# Mutating a minibinder against a YbhB/YbcL family protein

The target was a Raf kinase inhibitor-like protein of the YbhB/YbcL family, from Microbacteriaceae.

Target sequence: MPNDPYEKLAPVPKLAVRAPFTNGDTLPDANVAPSHGGQGRSPALEWDAVDGAAAYLVTCYDPDAPTMSGFWHWVVYNIPGGVTSLPEGAGTGDEVDLPEGAKAGFNETLGREYRGAAPPAGHGPHRYFFTVSALDATLDIPDNLTGARVNFMAREHVIARGHVHAVFENTGA

The site was mostly loops, including the stretches from Ala65 to Gly70, Phe106 to Leu110, Arg115 to Pro120 and Pro142 to Thr146. Strands contributed Phe71, His73 and Tyr128, and a helix supplied Arg149.

The binder was a 71-residue miniprotein that met this surface with its first two helices and adjoining loops.

Starting sequence: SEAIERILALHEEMVEVYKKMEEDDYTASSYANQIVAPYLDKEKVTMADVEKAKGLLAELKKEYEAWKASQ

Nothing was measured at the bench; all structures and effects on binding were model predictions. Every mutation was in the binder, and each mutant was compared with its parent, the best design so far.

## His11 to Gln, Gln34 to Asn

Glutamine in place of His11, with asparagine in place of Gln34, sharply reduced predicted binding and left no reliable pose. In the parent, His11 lay against the target's Thr109 and Leu110, while Gln34 hydrogen-bonded to its Ser69 and Thr67 backbone. Losing the ring or shortening the amide could have been responsible.

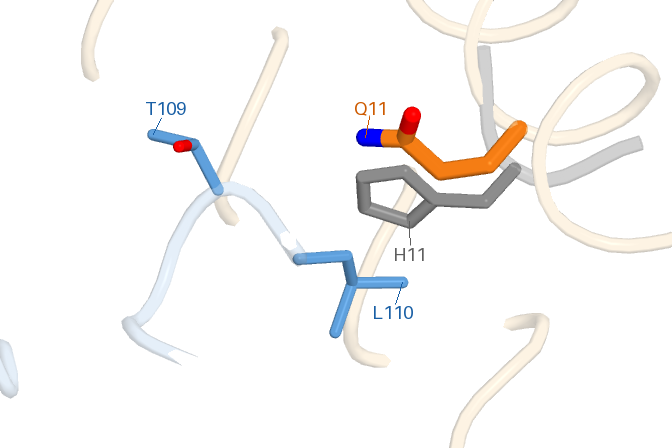
Glutamine in place of His11 near Thr109 and Leu110, with the old side chain gray, the new one orange and target residues blue. Each close-up shows one of several predicted models, with close polar atoms joined by dashes; some don't hold up in repeat predictions, and the text doesn't count them.

## Lys42 to Phe, Glu43 to Ser

With phenylalanine in place of Lys42 and serine in place of Glu43, predicted binding fell steeply, and the binder could not be placed confidently. Both positions lay in the loop after the second helix, where the Lys42 backbone had bonded to the target's Asn144 and Glu43 had rested on its Pro142.

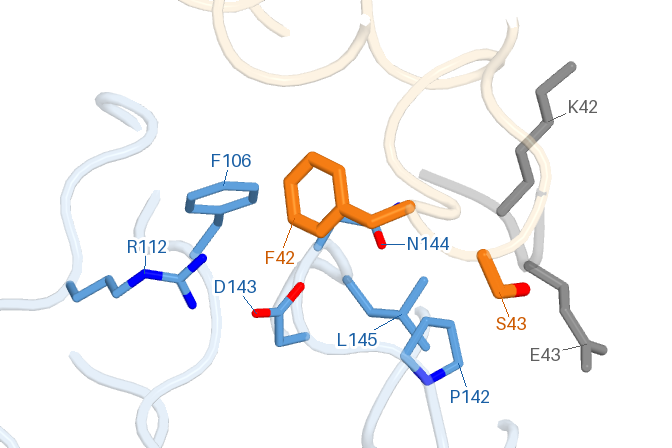
Phe42 and Ser43, overlaid on the parent's pose, near target Pro142 and Asn144.

## Tyr26 to Trp, Lys42 to Tyr

Tryptophan in place of Tyr26, together with tyrosine in place of Lys42, greatly reduced predicted binding. No dependable pose emerged. Tyr26 had occupied a pocket lined by the target's Ala65, Phe71, His73, Ala118, Pro119 and Pro120, hydrogen-bonding to His73 and Tyr128. A bulkier ring might have fitted poorly, though the loop mutation confounded that reading.

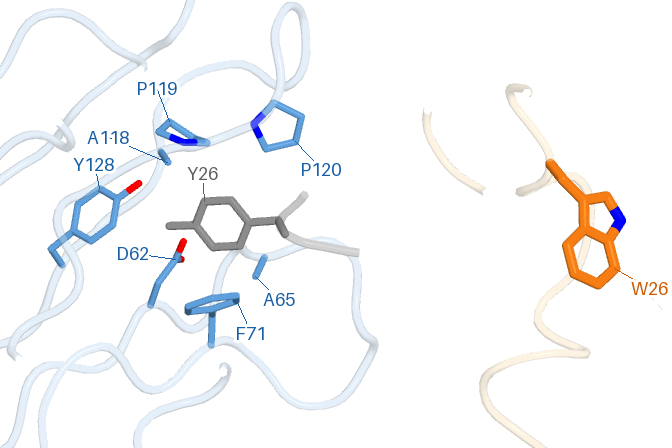
Trp26, overlaid on the parent's pose, near target Phe71, Pro119 and Tyr128.

## Gln34 to Phe, Val36 to Trp

Phenylalanine in place of Gln34 and tryptophan in place of Val36 left predicted binding much reduced and the pose uncertain. Phenylalanine could not reproduce the glutamine's hydrogen bonds, and tryptophan added bulk where valine had only grazed the target's Leu110. Either might explain the loss.

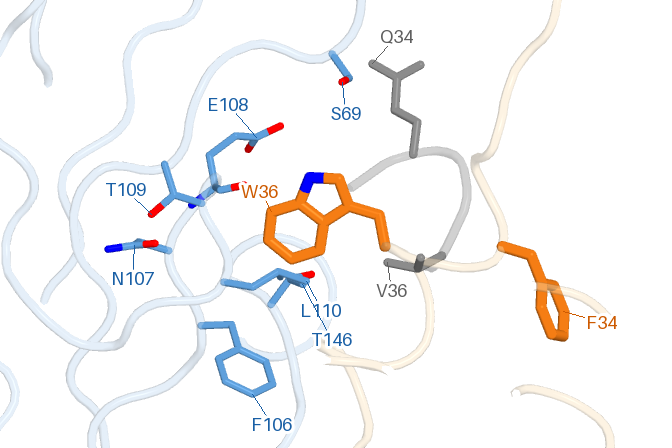
Phe34 and Trp36, overlaid on the parent's pose, near target Ser69 and Leu110.

## Asp25 to Asn

Asparagine in place of Asp25 reduced predicted binding severely, leaving no trustworthy pose. Asp25 had made no steady target contact, so contacts offered no explanation. Its charge may have mattered, with the target's Arg115 nearby.

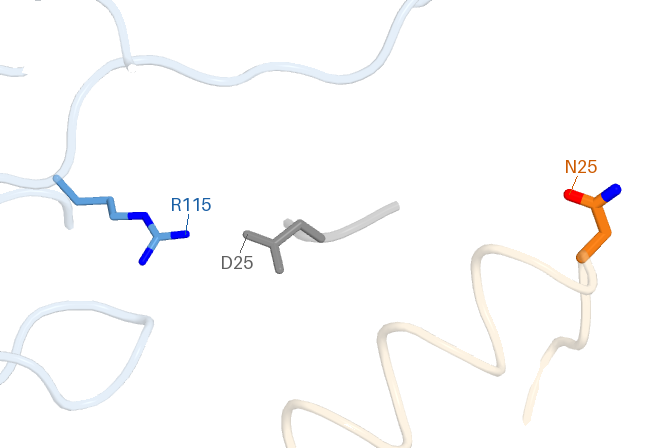
Asn25, overlaid on the parent's pose, near target Arg115.

## Glu43 to Ser

Predicted binding was also greatly reduced by serine in place of Glu43 alone, again without a settled pose. Serine was perhaps too short to cover the target's Pro142 as glutamate had. The earlier double mutant therefore said little about Phe42.

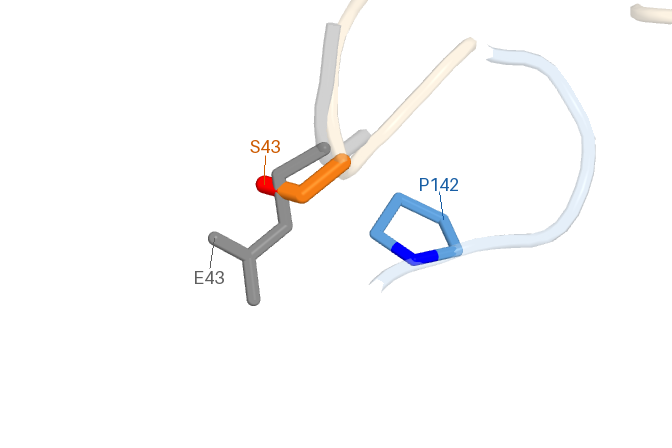
Ser43, overlaid on the parent's pose, near target Pro142.

## Tyr26 to Trp

On its own, tryptophan in place of Tyr26 reduced predicted binding. The indole touched the target's Phe71, Arg115 and Ala118 but lost the tyrosine's hydrogen bonds and its packing with Ala65, His73 and the prolines. The binder's Asp24 also left target Pro120. The larger ring apparently could not seat itself in the pocket.

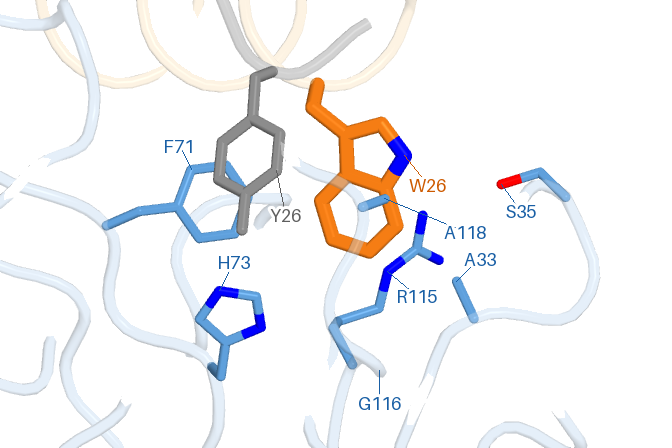
Trp26 beside target Phe71, His73, Arg115 and Ala118.

## Tyr31 to Asn

Asparagine in place of Tyr31 lowered predicted binding. Tyrosine had merely brushed the target's Pro66, and asparagine made no steady contact. However, the binder's Ser30 stopped packing against target Glu108, and its Gln34 lost the bond to Ser69, suggesting that the ring had helped position this helix.

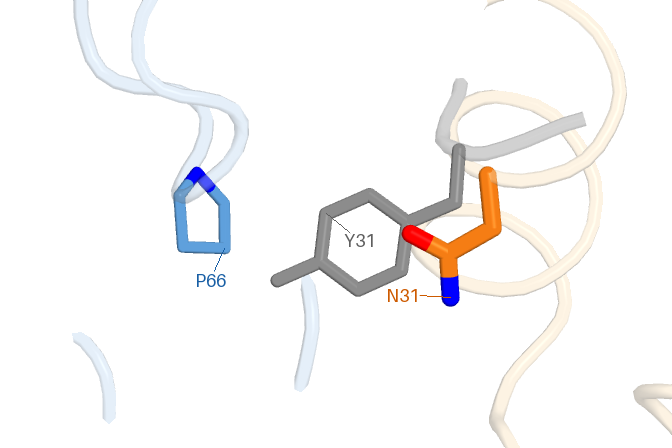
Asn31 near target Pro66.

## Ser30 to Pro, Leu40 to Lys

A large drop in predicted binding followed proline in place of Ser30 and lysine in place of Leu40, and no convincing pose remained. Ser30 had hydrogen-bonded to the target's Glu108, and Leu40 had covered its Phe106 and Leu110. Proline could have distorted the helix, while lysine brought charge to a hydrophobic patch.

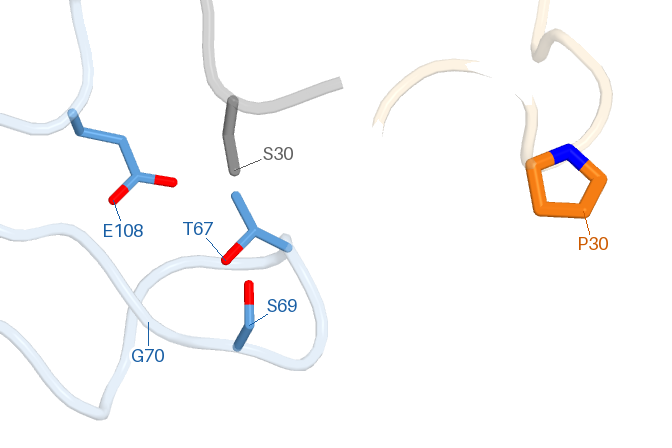
Pro30, overlaid on the parent's pose, near target Thr67, Ser69 and Glu108.

## Asp25 to Trp

Tryptophan in place of Asp25 strongly reduced predicted binding. Unlike aspartate, it packed against the target's Phe71, Arg115 and Ala118, but the neighbouring binder residue, Tyr26, lost its contact with His73 and its bond to Tyr128. The new packing seemed to come at the pocket's expense. Like asparagine, tryptophan also removed the negative charge.

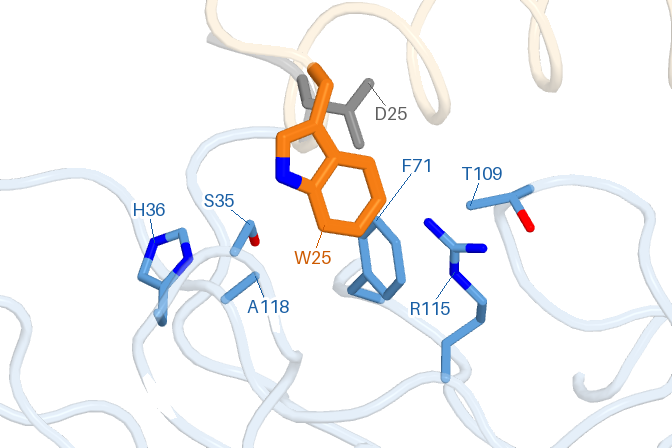
Trp25 beside target Phe71, Arg115 and Ala118.

## Tyr26 to Phe, Leu40 to Ile

Predicted binding was much reduced with phenylalanine in place of Tyr26 and isoleucine in place of Leu40. Phe26 lay against the target's Phe71, Arg115 and Ala118, as tryptophan had, hinting that the tyrosine hydroxyl held the ring in the pocket. Ile40 kept target Phe106 and the backbone bond to Asn144 but lost Leu110, so it may have shared the blame.

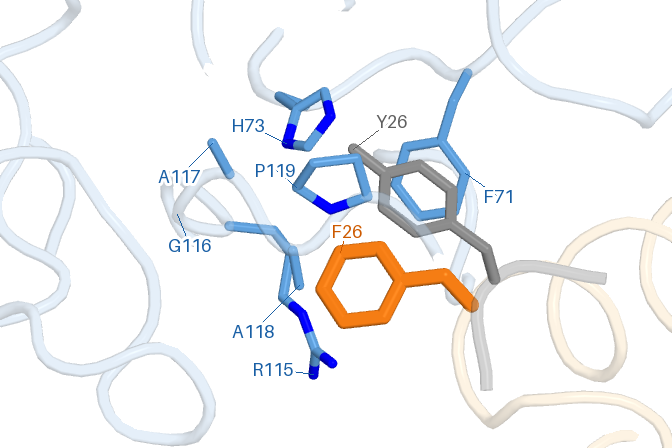
Phe26 beside target Phe71, His73, Arg115 and Ala118.

## Ile4 to Lys, Lys42 to Glu

Lysine in place of Ile4, paired with glutamate in place of Lys42, cut predicted binding heavily and gave no credible pose. Both original residues had met the target's Asn144, one by packing and the other through its backbone. The added charge and the charge reversal could not be judged separately.

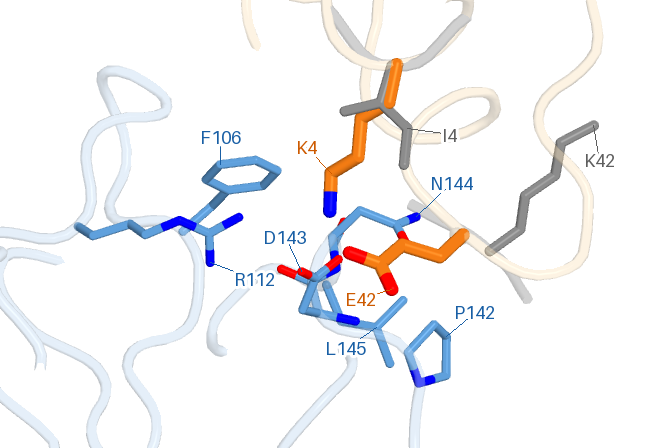
Lys4 and Glu42, overlaid on the parent's pose, with target Pro142, Asp143 and Asn144.

## His11 to Phe, Ser29 to His

Phenylalanine in place of His11 and histidine in place of Ser29 improved predicted binding. Both kept their target partners, Thr109 and Leu110 for Phe11 and Thr109 for His29. The rings may have covered this patch better, though neither was tested alone. The binder's Asn33 gained a bond to the target's Glu108 backbone, but so had it in the weaker Trp26 and Asn31 mutants. This mutant became the parent.

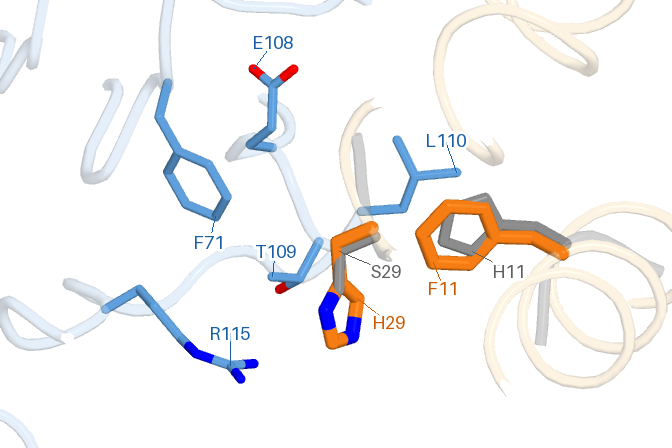
Phe11 and His29 beside target Thr109 and Leu110.

## Asp41 to Phe

With phenylalanine in place of Asp41, predicted binding was drastically reduced and the pose became unreliable. This loop aspartate had hydrogen-bonded to the side chain and backbone of the target's Thr146 and packed against Arg149. A large nonpolar ring presumably could not stand in for it.

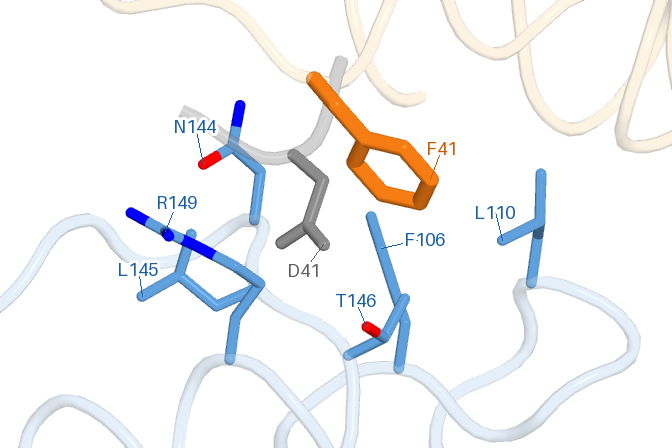
Phe41 near target Thr146 and Arg149.

## Asp41 to Asn

Predicted binding was improved by asparagine in place of Asp41. The amide preserved the bonds to the target's Thr146 and the packing on Arg149, and added contact with Leu145. Elsewhere, the binder's Thr27 met target Thr67, and its Ser30 gained bonds to Thr67 and the Gly70 backbone. Size and hydrogen bonding seemed to matter more here than charge. Asn41 joined Phe11 and His29 in the parent.

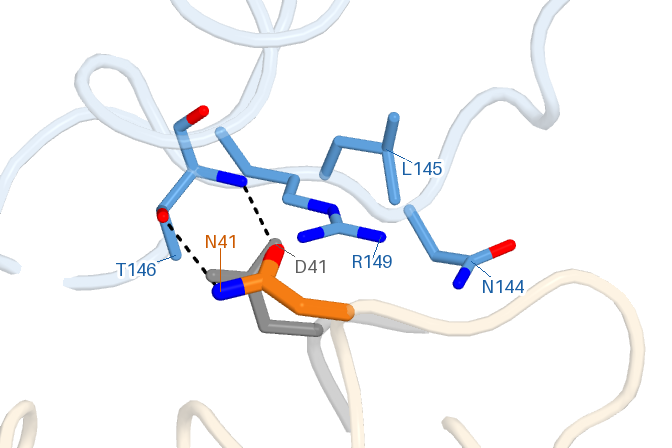
Asn41 beside target Leu145, Thr146 and Arg149.

## Asn41 to Pro, Lys42 to Asp

Proline in place of Asn41, with aspartate in place of Lys42, reduced predicted binding greatly, and no firm pose was found. Proline lacked the amide that had bonded to the target's Thr146. Either mutation might also have disturbed the loop's backbone bond to target Asn144.

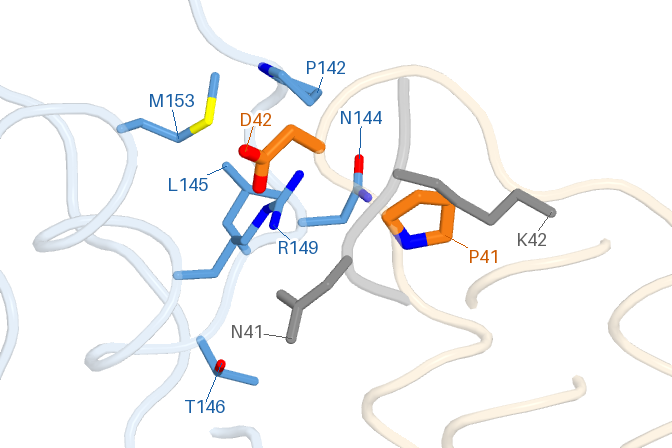
Pro41 and Asp42, overlaid on the parent's pose, near target Asn144 and Thr146.

## Glu12 to Trp

Tryptophan in place of Glu12 brought a steep fall in predicted binding. Old and new side chains alike only skimmed the target's Thr109. Farther away, the binder's Thr27 lost target Thr67, and its Ser30 lost bonds to Thr67 and Ser69. The bulk may have shifted the binder, but local contacts did not show how.

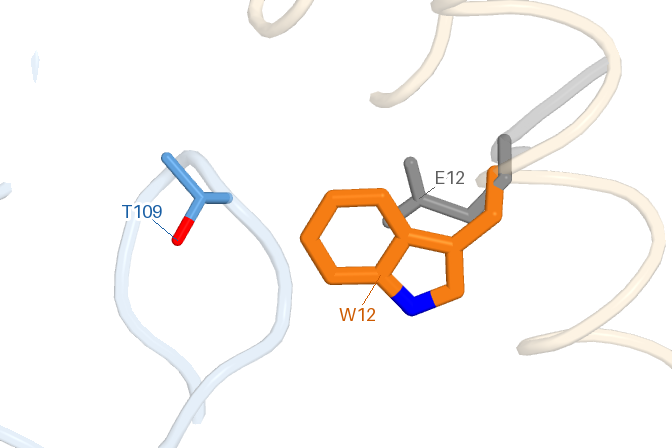
Trp12 near target Thr109.

## Phe11 to Ser, Asn41 to Lys

Serine in place of Phe11 and lysine in place of Asn41 left predicted binding far weaker, with no assured pose. Serine removed the ring covering the target's Thr109 and Leu110, while lysine replaced the partner of Thr146 with a positive charge near Arg149. Either could have been costly.

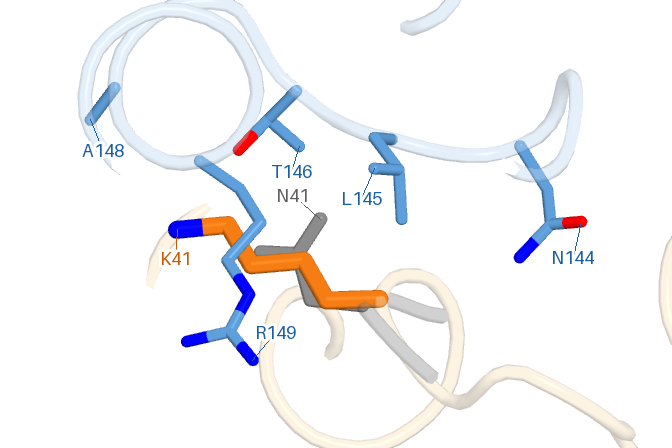
Lys41, overlaid on the parent's pose, near target Thr146 and Arg149.

## The resulting design

The best design carried Phe11, His29 and Asn41, and its predicted binding was greatly improved over the start. In its confidently modelled interface, the binder's Asp25 formed a salt bridge with target Arg115, which may explain why both replacements there fared badly.

Final sequence: SEAIERILALFEEMVEVYKKMEEDDYTAHSYANQIVAPYLNKEKVTMADVEKAKGLLAELKKEYEAWKASQ

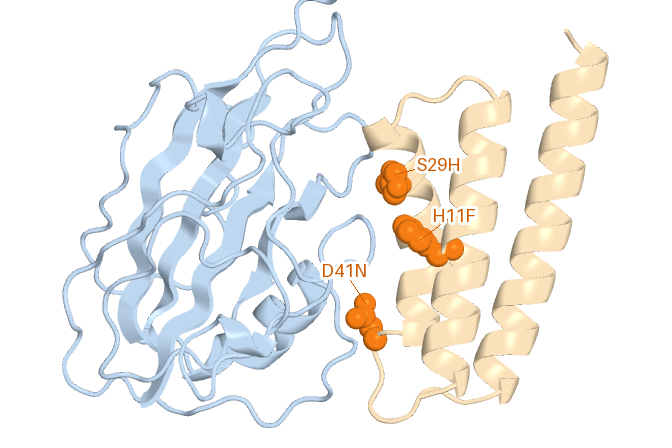
The final complex, with the target pale blue, the binder pale orange and the mutated side chains as orange spheres.

## What the target wanted

The predictions favored tyrosine at binder position 26, filling the target's Phe71 pocket and bonding to His73 and Tyr128, with aspartate at 25 facing Arg115. The target's Phe106, Thr109 and Leu110 patch suited hydrophobic cover from binder Leu8, Phe11 and Leu40, with His29 alongside, although Phe11 and His29 were supported only as a pair.

Along the target's Thr67, Ser69 and Glu108, the favored design kept polar partners in binder Ser30, Asn33 and Gln34, with tyrosine at 31. In the binder's loop, the predictions preferred asparagine at 41 against target Thr146 and glutamate over serine at 43; Lys42 was never changed alone. They disfavored tryptophan at 12, 25 or 26, phenylalanine at 41, and loss of the charge at 25, even where a larger side chain offered new packing.